# Nanobody substitutions at the interface with a PqqD family protein

The target was a PqqD family protein from an Anaerolineales bacterium.

Target sequence: MIEQGTPKIAPEIIWRFMDDSAVVISPAGGNVRVLNGMGTIIWKMLAQEENTQSIHQYLVTHYEVSPEQAQQDLRTFLNDLTERGLLVW

Starting nanobody, numbered sequentially along the chain: QVQLVESGGGLVQAGGSLRLSCAASRRILFLEAMAWFRQAPGKEREFVAKIRWSDGSTTYGDSVKGRFTISRDKGKNTVYLQMDSLKPEDTAVYYCAAAIENLDTVGEEDFLYWGQGTQVTVSS

The two are predicted to dock like this:
């Protein structure tokens, strides 16, 4: 369940937008991550410190998914980013 | 819950062809790539083919390059594997897998969703 408020991009993460993609450098290996389409949109919202409820509402509004499906997939995405050290809660 | 369901496996003679399908039970948000892996008895699971969901670009394992073709139908949330010029060493359980957006989806650990697999048996 996505209930924990506002995840934030970890302060040590180096990133930028390039050609409508978020390009993110992982601290734990220097690997470059490229988010596209949907991932970049969510990254922009995270950079503006939007809360998970706002992000969830965006997904439900813009894609043909149920609120429950959007919540599940958003949780998976945010948890993966958190496990990789990109987000803090 | 996303489920990946493989189909199209079976028994085929060497030199023959087979087409596998894998359908996701629904659209996966943040989908980066879908892939096929295979595992033969007594061997480690190996990468077969990957397709990037956004642009359709493909990557193949060396043992199947030139014989197998991965493709996708975004509207059906489905990935396909066309297997031609089949050899007995292609005998394996074939697994469909999906990865969400991340840096580069190259290893098994980058794939979060897995199907239960479909058996392909190539007889000589």

All structures and changes in binding described here were computed, and none was measured.

## CDR1 and the target helices

The first candidate, Arg26Ile/Arg27Gly, was expected to be a much weaker binder than its parent, the starting nanobody. Binder Arg26 had formed a salt bridge with target Asp73 and a hydrogen bond to Gln72, neither of which an isoleucine side chain can supply. Arg27 had only grazed the target, so position 26 was the likelier cause, although no reliable complex emerged to confirm this.

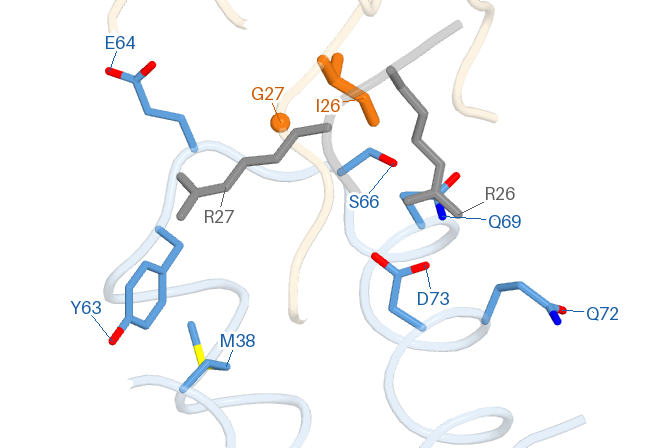
Arg26Ile/Arg27Gly near target Gln69, Gln72 and Asp73, with old side chains in gray, new ones in orange and target residues in blue. These views use one predicted model apiece and draw its polar contacts as dashes; the text counts only contacts that most of the models share.

With Leu29Tyr/Tyr113Lys, the modelled interface deteriorated sharply. Binder Leu29 had nestled among target Met38, Leu59, Tyr63, Val65 and Ala70, with its backbone hydrogen-bonded to Asp73, whereas Tyr113 in CDR3 was peripheral. The candidate could not be placed with confidence, perhaps because a rigid phenol ring fitted poorly where leucine had been.

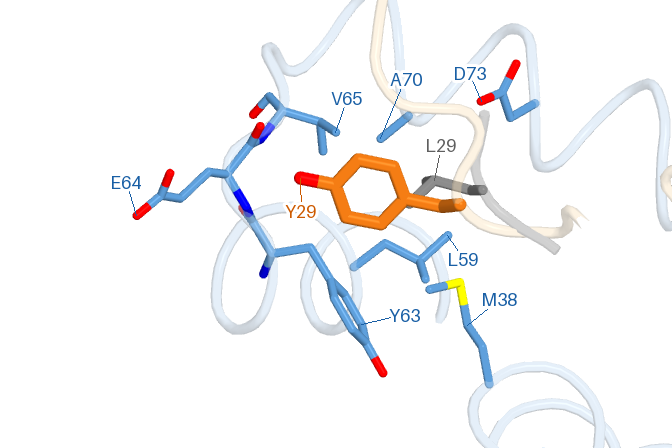
Leu29Tyr overlaid on the parent's pose, with target Met38, Leu59, Tyr63 and Val65.

Arg26Leu/Arg27Trp/Leu29Tyr was expected to reduce affinity greatly. It removed the arginine paired with target Asp73, repeated the tyrosine at position 29 and added a bulky indole between them. Without a dependable pose, these effects could not be separated.

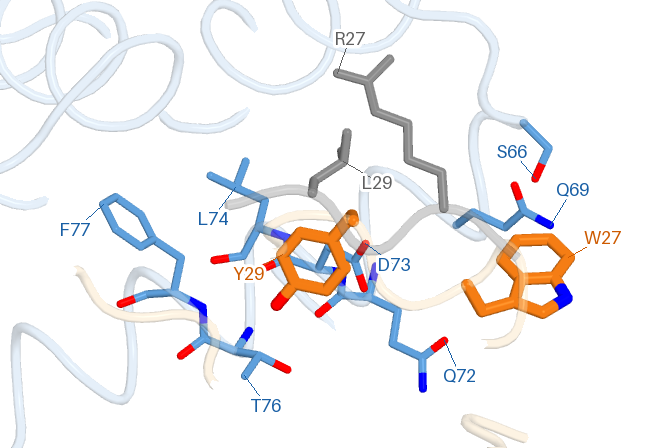
Leu29Tyr and Arg27Trp overlaid on the parent's pose, near target Gln69, Gln72 and Asp73.

Glu32Thr/Ser54Asp was expected to enhance affinity and became the parent. In CDR1, the compact Thr32 rested against target Asn36, which glutamate had scarcely reached; position 54 in CDR2 made no lasting contact before or after. Binder Glu101 in CDR3 exchanged its hydrogen bonds to the backbone of target Asn36 and Gly39 for a salt bridge with Arg33 and packing on Phe77, while coming near the similarly charged Asp80. The gain may have reflected this rearrangement as well as the threonine's own contact.

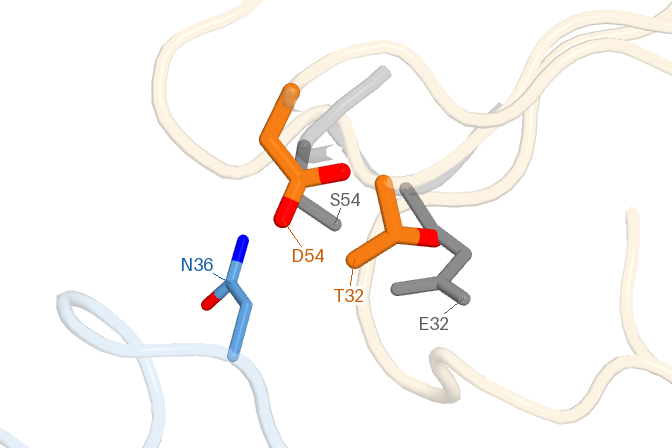
Glu32Thr/Ser54Asp, shown with target Asn36.

Phe30Trp/Ile100Val was expected to be a far weaker binder. Binder Phe30 in CDR1 had occupied a largely hydrophobic pocket lined by target Met38, Ile42, Leu59, Leu74 and Phe77. Tryptophan kept those contacts and added hydrogen bonds to Asn36 and Met38, but the shorter Val100 in CDR3 lost its hold on target Thr76 and Phe77. Binder Leu29 also left target Ala70, and Glu101 left Leu81. The new hydrogen bonds apparently did not offset the lost packing or any strain from the larger ring.

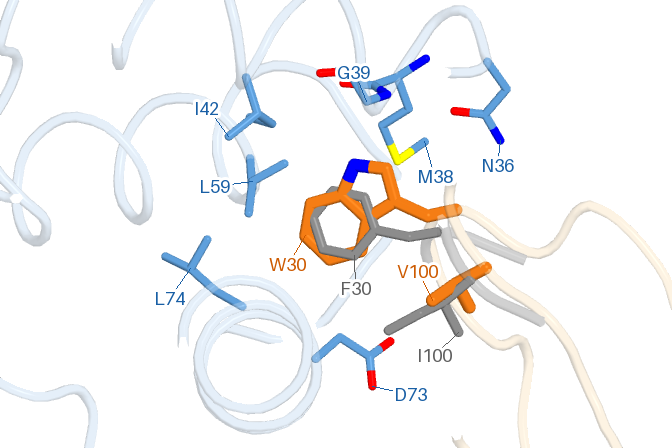
Phe30Trp/Ile100Val, with target Asn36, Met38, Ile42, Leu59 and Leu74.

The modelled interface deteriorated with Arg26His/Leu31Asn/Tyr113Phe. Binder His26 still lay against target Gln69, but this shorter, mostly neutral residue lost the bonds to Gln72 and Asp73. That loss probably outweighed a new backbone hydrogen bond from binder Asn31 to target Asn36 and the packing of Phe113 on target Thr76.

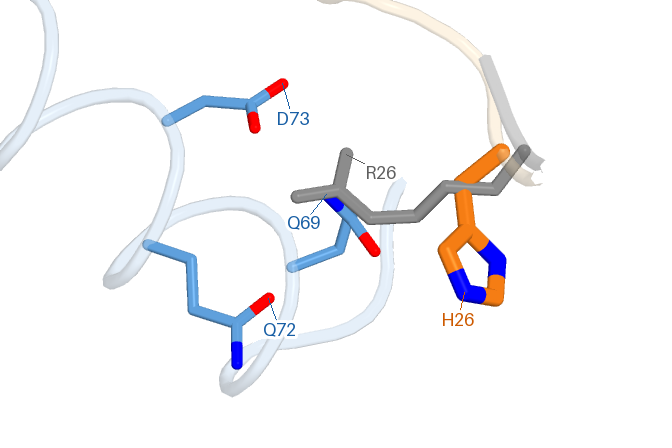
Arg26His beside target Gln69, Gln72 and Asp73.

## The hydrophobic pocket and its surroundings

Phe30Glu/Glu101Lys was expected to reduce affinity severely, and no credible complex was obtained. Glutamate at position 30 would have buried a charge in the nonpolar pocket. Lysine at position 101 would have replaced salt bridges to target Arg33 and Arg84 with repulsion. Either could have been enough.

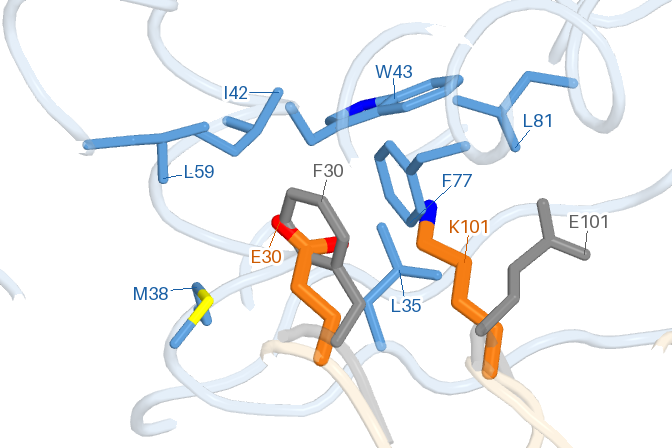
Phe30Glu/Glu101Lys overlaid on the parent's pose, with target Met38, Ile42, Phe77 and Leu81.

A much weaker binder was also expected from Phe30Lys/Asn102His, whose placement remained uncertain. The pocket presumably suited a positive charge no better than a negative one. Histidine in CDR3 may additionally have disturbed the contacts that Asn102 had made with target Arg33 and the Val34 backbone.

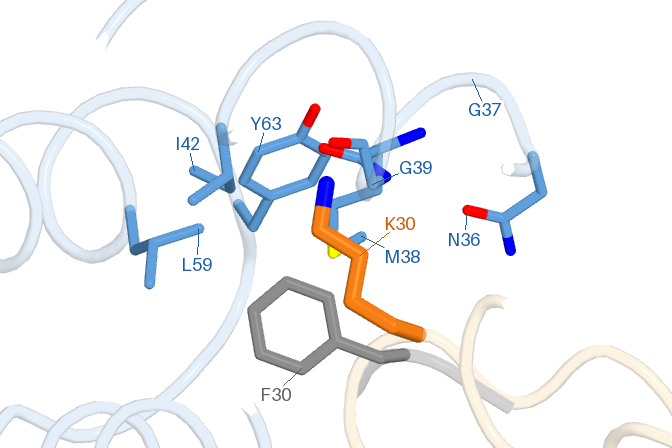
Phe30Lys overlaid on the parent's pose, among target Met38, Gly39, Ile42 and Leu59.

For Phe30Tyr/Ile100Ala/Asp104Pro, the modelled interface deteriorated greatly, leaving no trustworthy pose. Tyrosine would have brought a hydroxyl into the pocket, while alanine was probably too short to cover target Thr76 and Phe77. Binder Asp104 had only brushed target Val34, but proline could have reshaped CDR3.

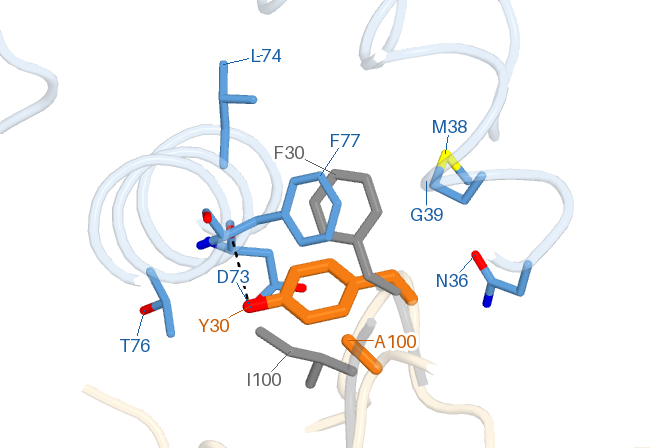
Phe30Tyr/Ile100Ala, with target Met38, Leu74, Thr76 and Phe77.

Leu29Arg/Glu109His was expected to bind far more weakly and gave no convincing complex. A long, charged arginine seemed a poor replacement for leucine against target Met38, Val65 and Ala70, even with Asp73 nearby. Binder Glu109 in CDR3 had bonded to target Arg84 through its backbone, so the effect of histidine there was less clear.

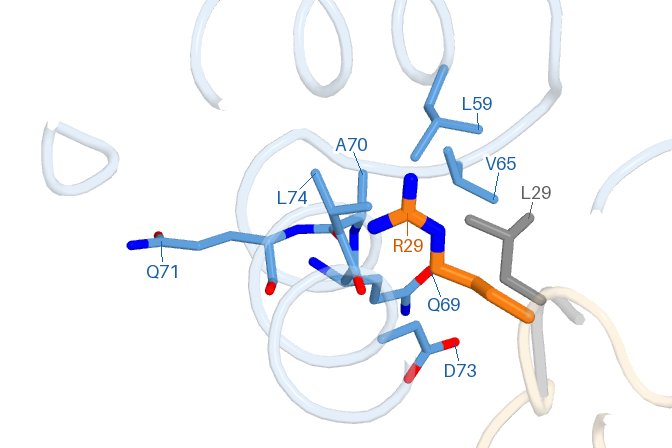
Leu29Arg overlaid on the parent's pose, near target Leu59, Val65, Ala70 and Asp73.

A large drop in affinity was expected for Phe30His/Glu101Lys/Leu112Tyr. Histidine offered the pocket a smaller, more polar ring, and Lys101 again put a positive charge where glutamate had paired with target arginines. Tyrosine replaced a CDR3 leucine that had lain against target Asp80. The pose was too uncertain to show which mattered most.

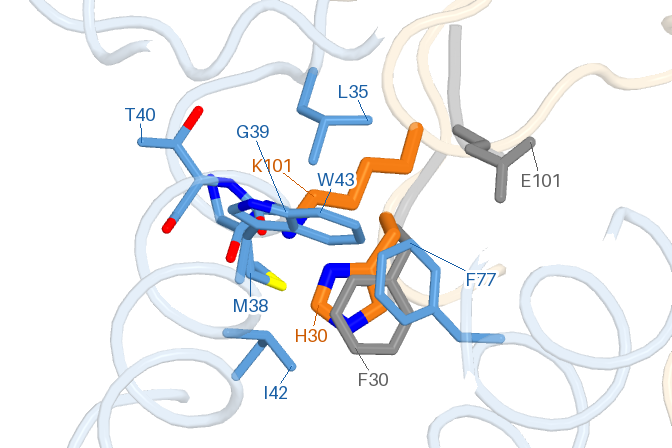
Phe30His/Glu101Lys overlaid on the parent's pose, with target Leu35, Met38, Ile42 and Phe77.

Phe30Gly/Leu31Arg was expected to be a much weaker binder, and its position on the target was unresolved. Glycine left no side chain to fill the pocket and probably loosened CDR1. Binder Leu31 had made only glancing contact with target Asn36, making it the less likely source of the loss.

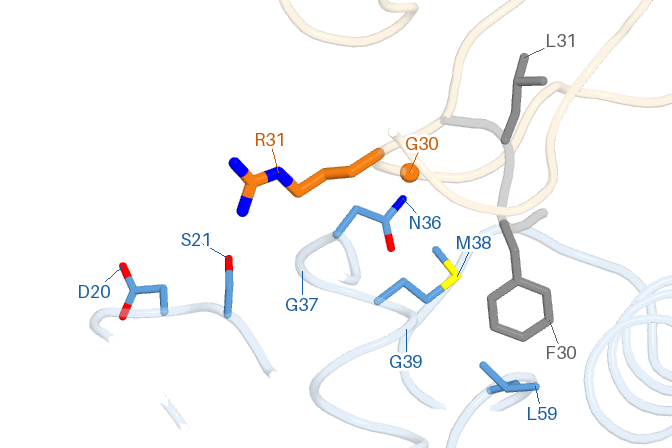
Phe30Gly/Leu31Arg overlaid on the parent's pose, near target Asn36, Met38 and Leu59.

Phe30Ile/Asp104Asn/Asp110Asn was expected to reduce affinity. Binder Ile30 retained target Met38, Asp73 and Phe77 but no longer reached Ile42, Leu59 or Leu74, suggesting that the pocket required size as well as hydrophobicity. In CDR3, Asn110 lost the salt bridge to target Arg33, and Asn104 remained marginal. A new main-chain pairing between binder Asn102 and target Val34 did not appear to compensate.

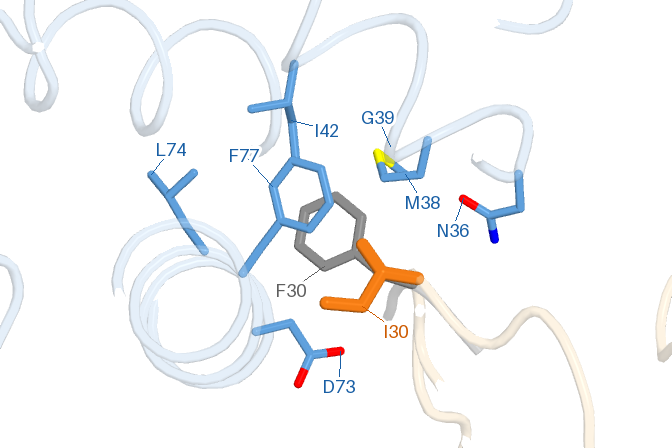
Phe30Ile among target Met38, Ile42, Leu74 and Phe77.

## CDR3, the target strand and Arg84

The modelled interface improved with Arg27Thr/Asn102Asp, and this candidate became the parent. Binder Asp102 paired backbone to backbone with Val34 in a target strand, while Thr27 was as peripheral as the arginine had been. Binder Leu29 gained a backbone hydrogen bond to target Asn36 and Leu103 settled against Arg33, although packing on Ala70, Leu59 and Phe77 diminished. A negative charge near target Arg33 may have helped, but Asp102 formed no salt bridge.

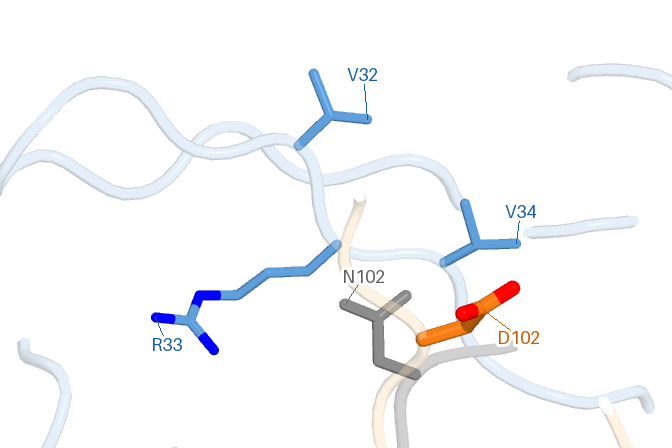
Asn102Asp alongside target Val32, Arg33 and Val34.

Arg52Lys/Ala99Ser/Asp102Asn was expected to be a weaker binder than this new parent. Positions 52 in CDR2 and 99 in CDR3 had no persistent target contact in either form, while the restored Asn102 lost the main-chain bond to target Val34. This supported aspartate at position 102, although asparagine had made that bond in an earlier candidate and the other substitutions could have acted indirectly.

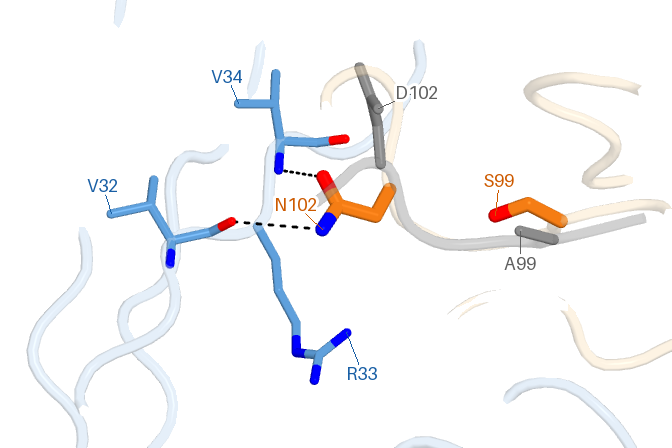
Asp102Asn and Ala99Ser, with target Val32, Arg33 and Val34.

With Leu31Val/Glu109Arg/Asp110Thr, the modelled interface deteriorated markedly. Binder Val31 and Arg109 preserved the backbone hydrogen bonds to target Asn36 and Arg84, respectively, and position 110 still touched Arg84 only lightly. However, Arg109 put a positive charge beside that arginine, and the binder lost neighbouring acidic groups. Electrostatic repulsion was a plausible cause of a loss that the contacts otherwise left unexplained.

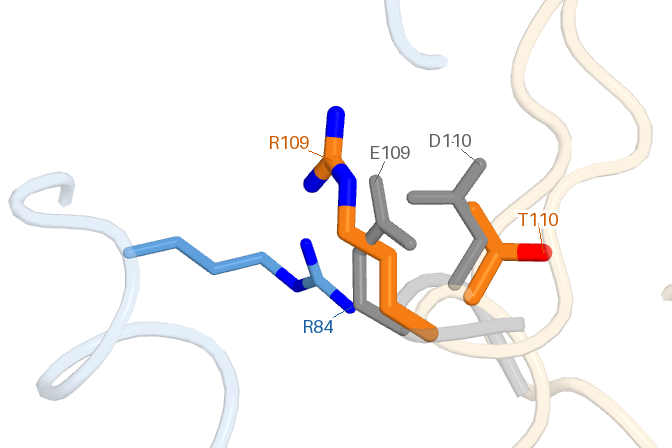
Glu109Arg/Asp110Thr next to target Arg84.

Ile100Leu/Glu101Phe/Leu103Pro was expected to enhance affinity and was carried forward as the parent. Binder Leu100 maintained the packing on target Thr76 and Phe77. Phe101 gave up the salt bridges to target Arg33 and Arg84 and lay against those residues instead, as aromatic rings often do with arginine; it also removed a negative charge from beside Asp80. Pro103 lost contact with Arg33 but may have stiffened the loop, since binder Asp104 now paired with the backbone of target Val32. In CDR1, Thr32 gained a hydrogen bond to target Asn36 as Phe30 lost one. No substitution could be credited individually.

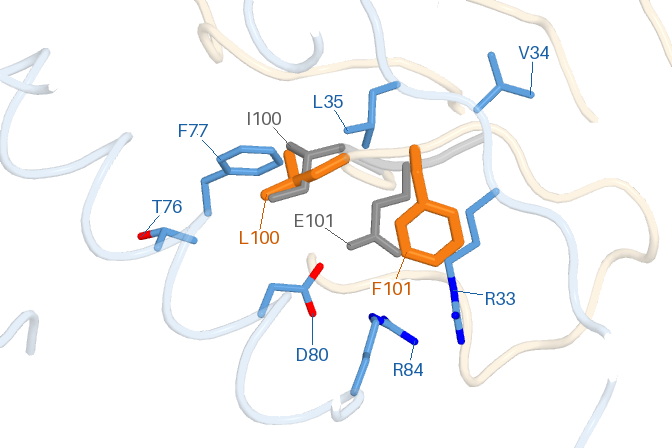
Glu101Phe and Ile100Leu, with target Arg33, Thr76, Phe77, Asp80 and Arg84.

## CDR1 between Asn36 and Asp73

Leu29Phe/Leu31Val was expected to reduce affinity sharply. Binder Phe29 still packed on target Met38, Val65 and Asp73 but lost its backbone hydrogen bonds to Asn36 and Asp73, suggesting that the ring displaced the main chain. Val31 kept its own bond to Asn36. Binder Asp110 traded a backbone bond to target Arg84 for a salt bridge with Arg33.

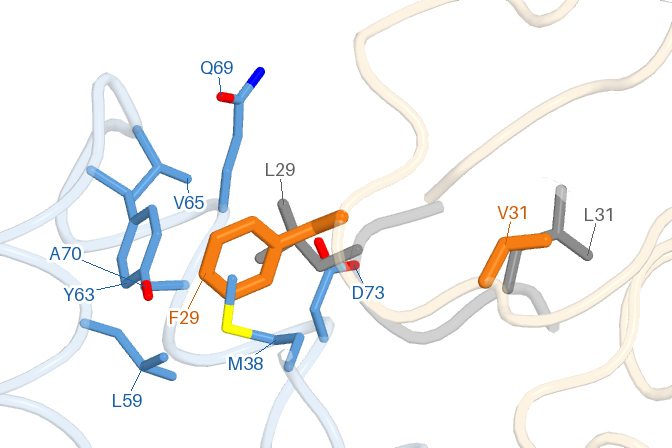
Leu29Phe/Leu31Val, with target Met38, Val65, Ala70 and Asp73.

Leu29Asp/Tyr113Trp was expected to be a weaker binder. Binder Asp29, similar in shape to leucine, retained the backbone bonds and added a hydrogen bond to target Gln69. It nevertheless lost Val65 and placed a negative charge near Asp73. These costs seemingly exceeded the gains elsewhere, including the packing of binder Trp113 on target Thr76.

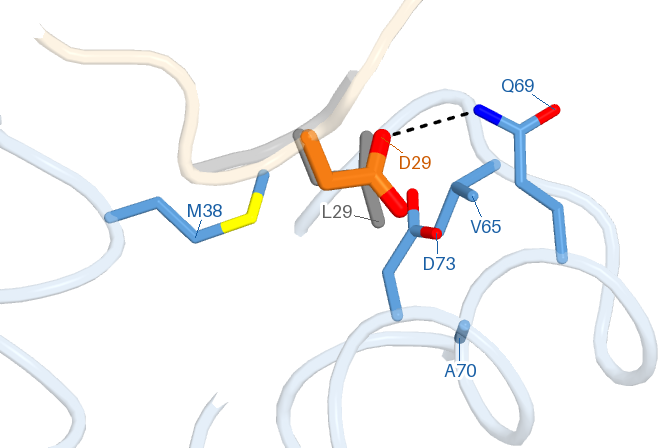
Leu29Asp near target Met38, Val65, Gln69 and Asp73.

## The interface as a whole

The best design carried Arg27Thr/Glu32Thr/Ser54Asp/Ile100Leu/Glu101Phe/Asn102Asp/Leu103Pro. It was expected to be a much stronger binder than the starting nanobody, and its interface was modelled with confidence.

Final sequence: QVQLVESGGGLVQAGGSLRLSCAASRTILFLTAMAWFRQAPGKEREFVAKIRWDDGSTTYGDSVKGRFTISRDKGKNTVYLQMDSLKPEDTAVYYCAAALFDPDTVGEEDFLYWGQGTQVTVSS

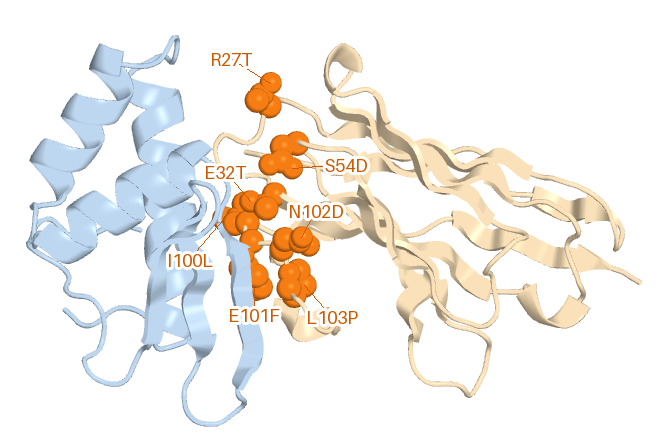
The final complex, with the target in pale blue, the binder in pale orange and side chains that differ from the start as orange spheres.

Because substitutions were always tested in combination, preferences at individual positions remained inferences. In CDR1, the predictions favored phenylalanine at position 30 to fill the hydrophobic pocket, leucine at 29 to pack on target Met38 and Val65 while preserving its backbone bonds, and arginine at 26 to pair with Asp73. A small polar threonine at 32 suited target Asn36.

In CDR3, they favored leucine or isoleucine at position 100 against target Thr76 and Phe77, and an aromatic ring at 101 against Arg33 and Arg84. The Asp102–Pro103–Asp104 segment suited main-chain pairing with the target strand, and acidic residues at 109 and 110 suited the surroundings of Arg84.

The predictions disfavored charged, polar, smaller or larger replacements for binder Phe30, aromatic or charged residues at 29, loss of Arg26, shorter side chains at 100, and positive charges facing the target's Arg33 and Arg84.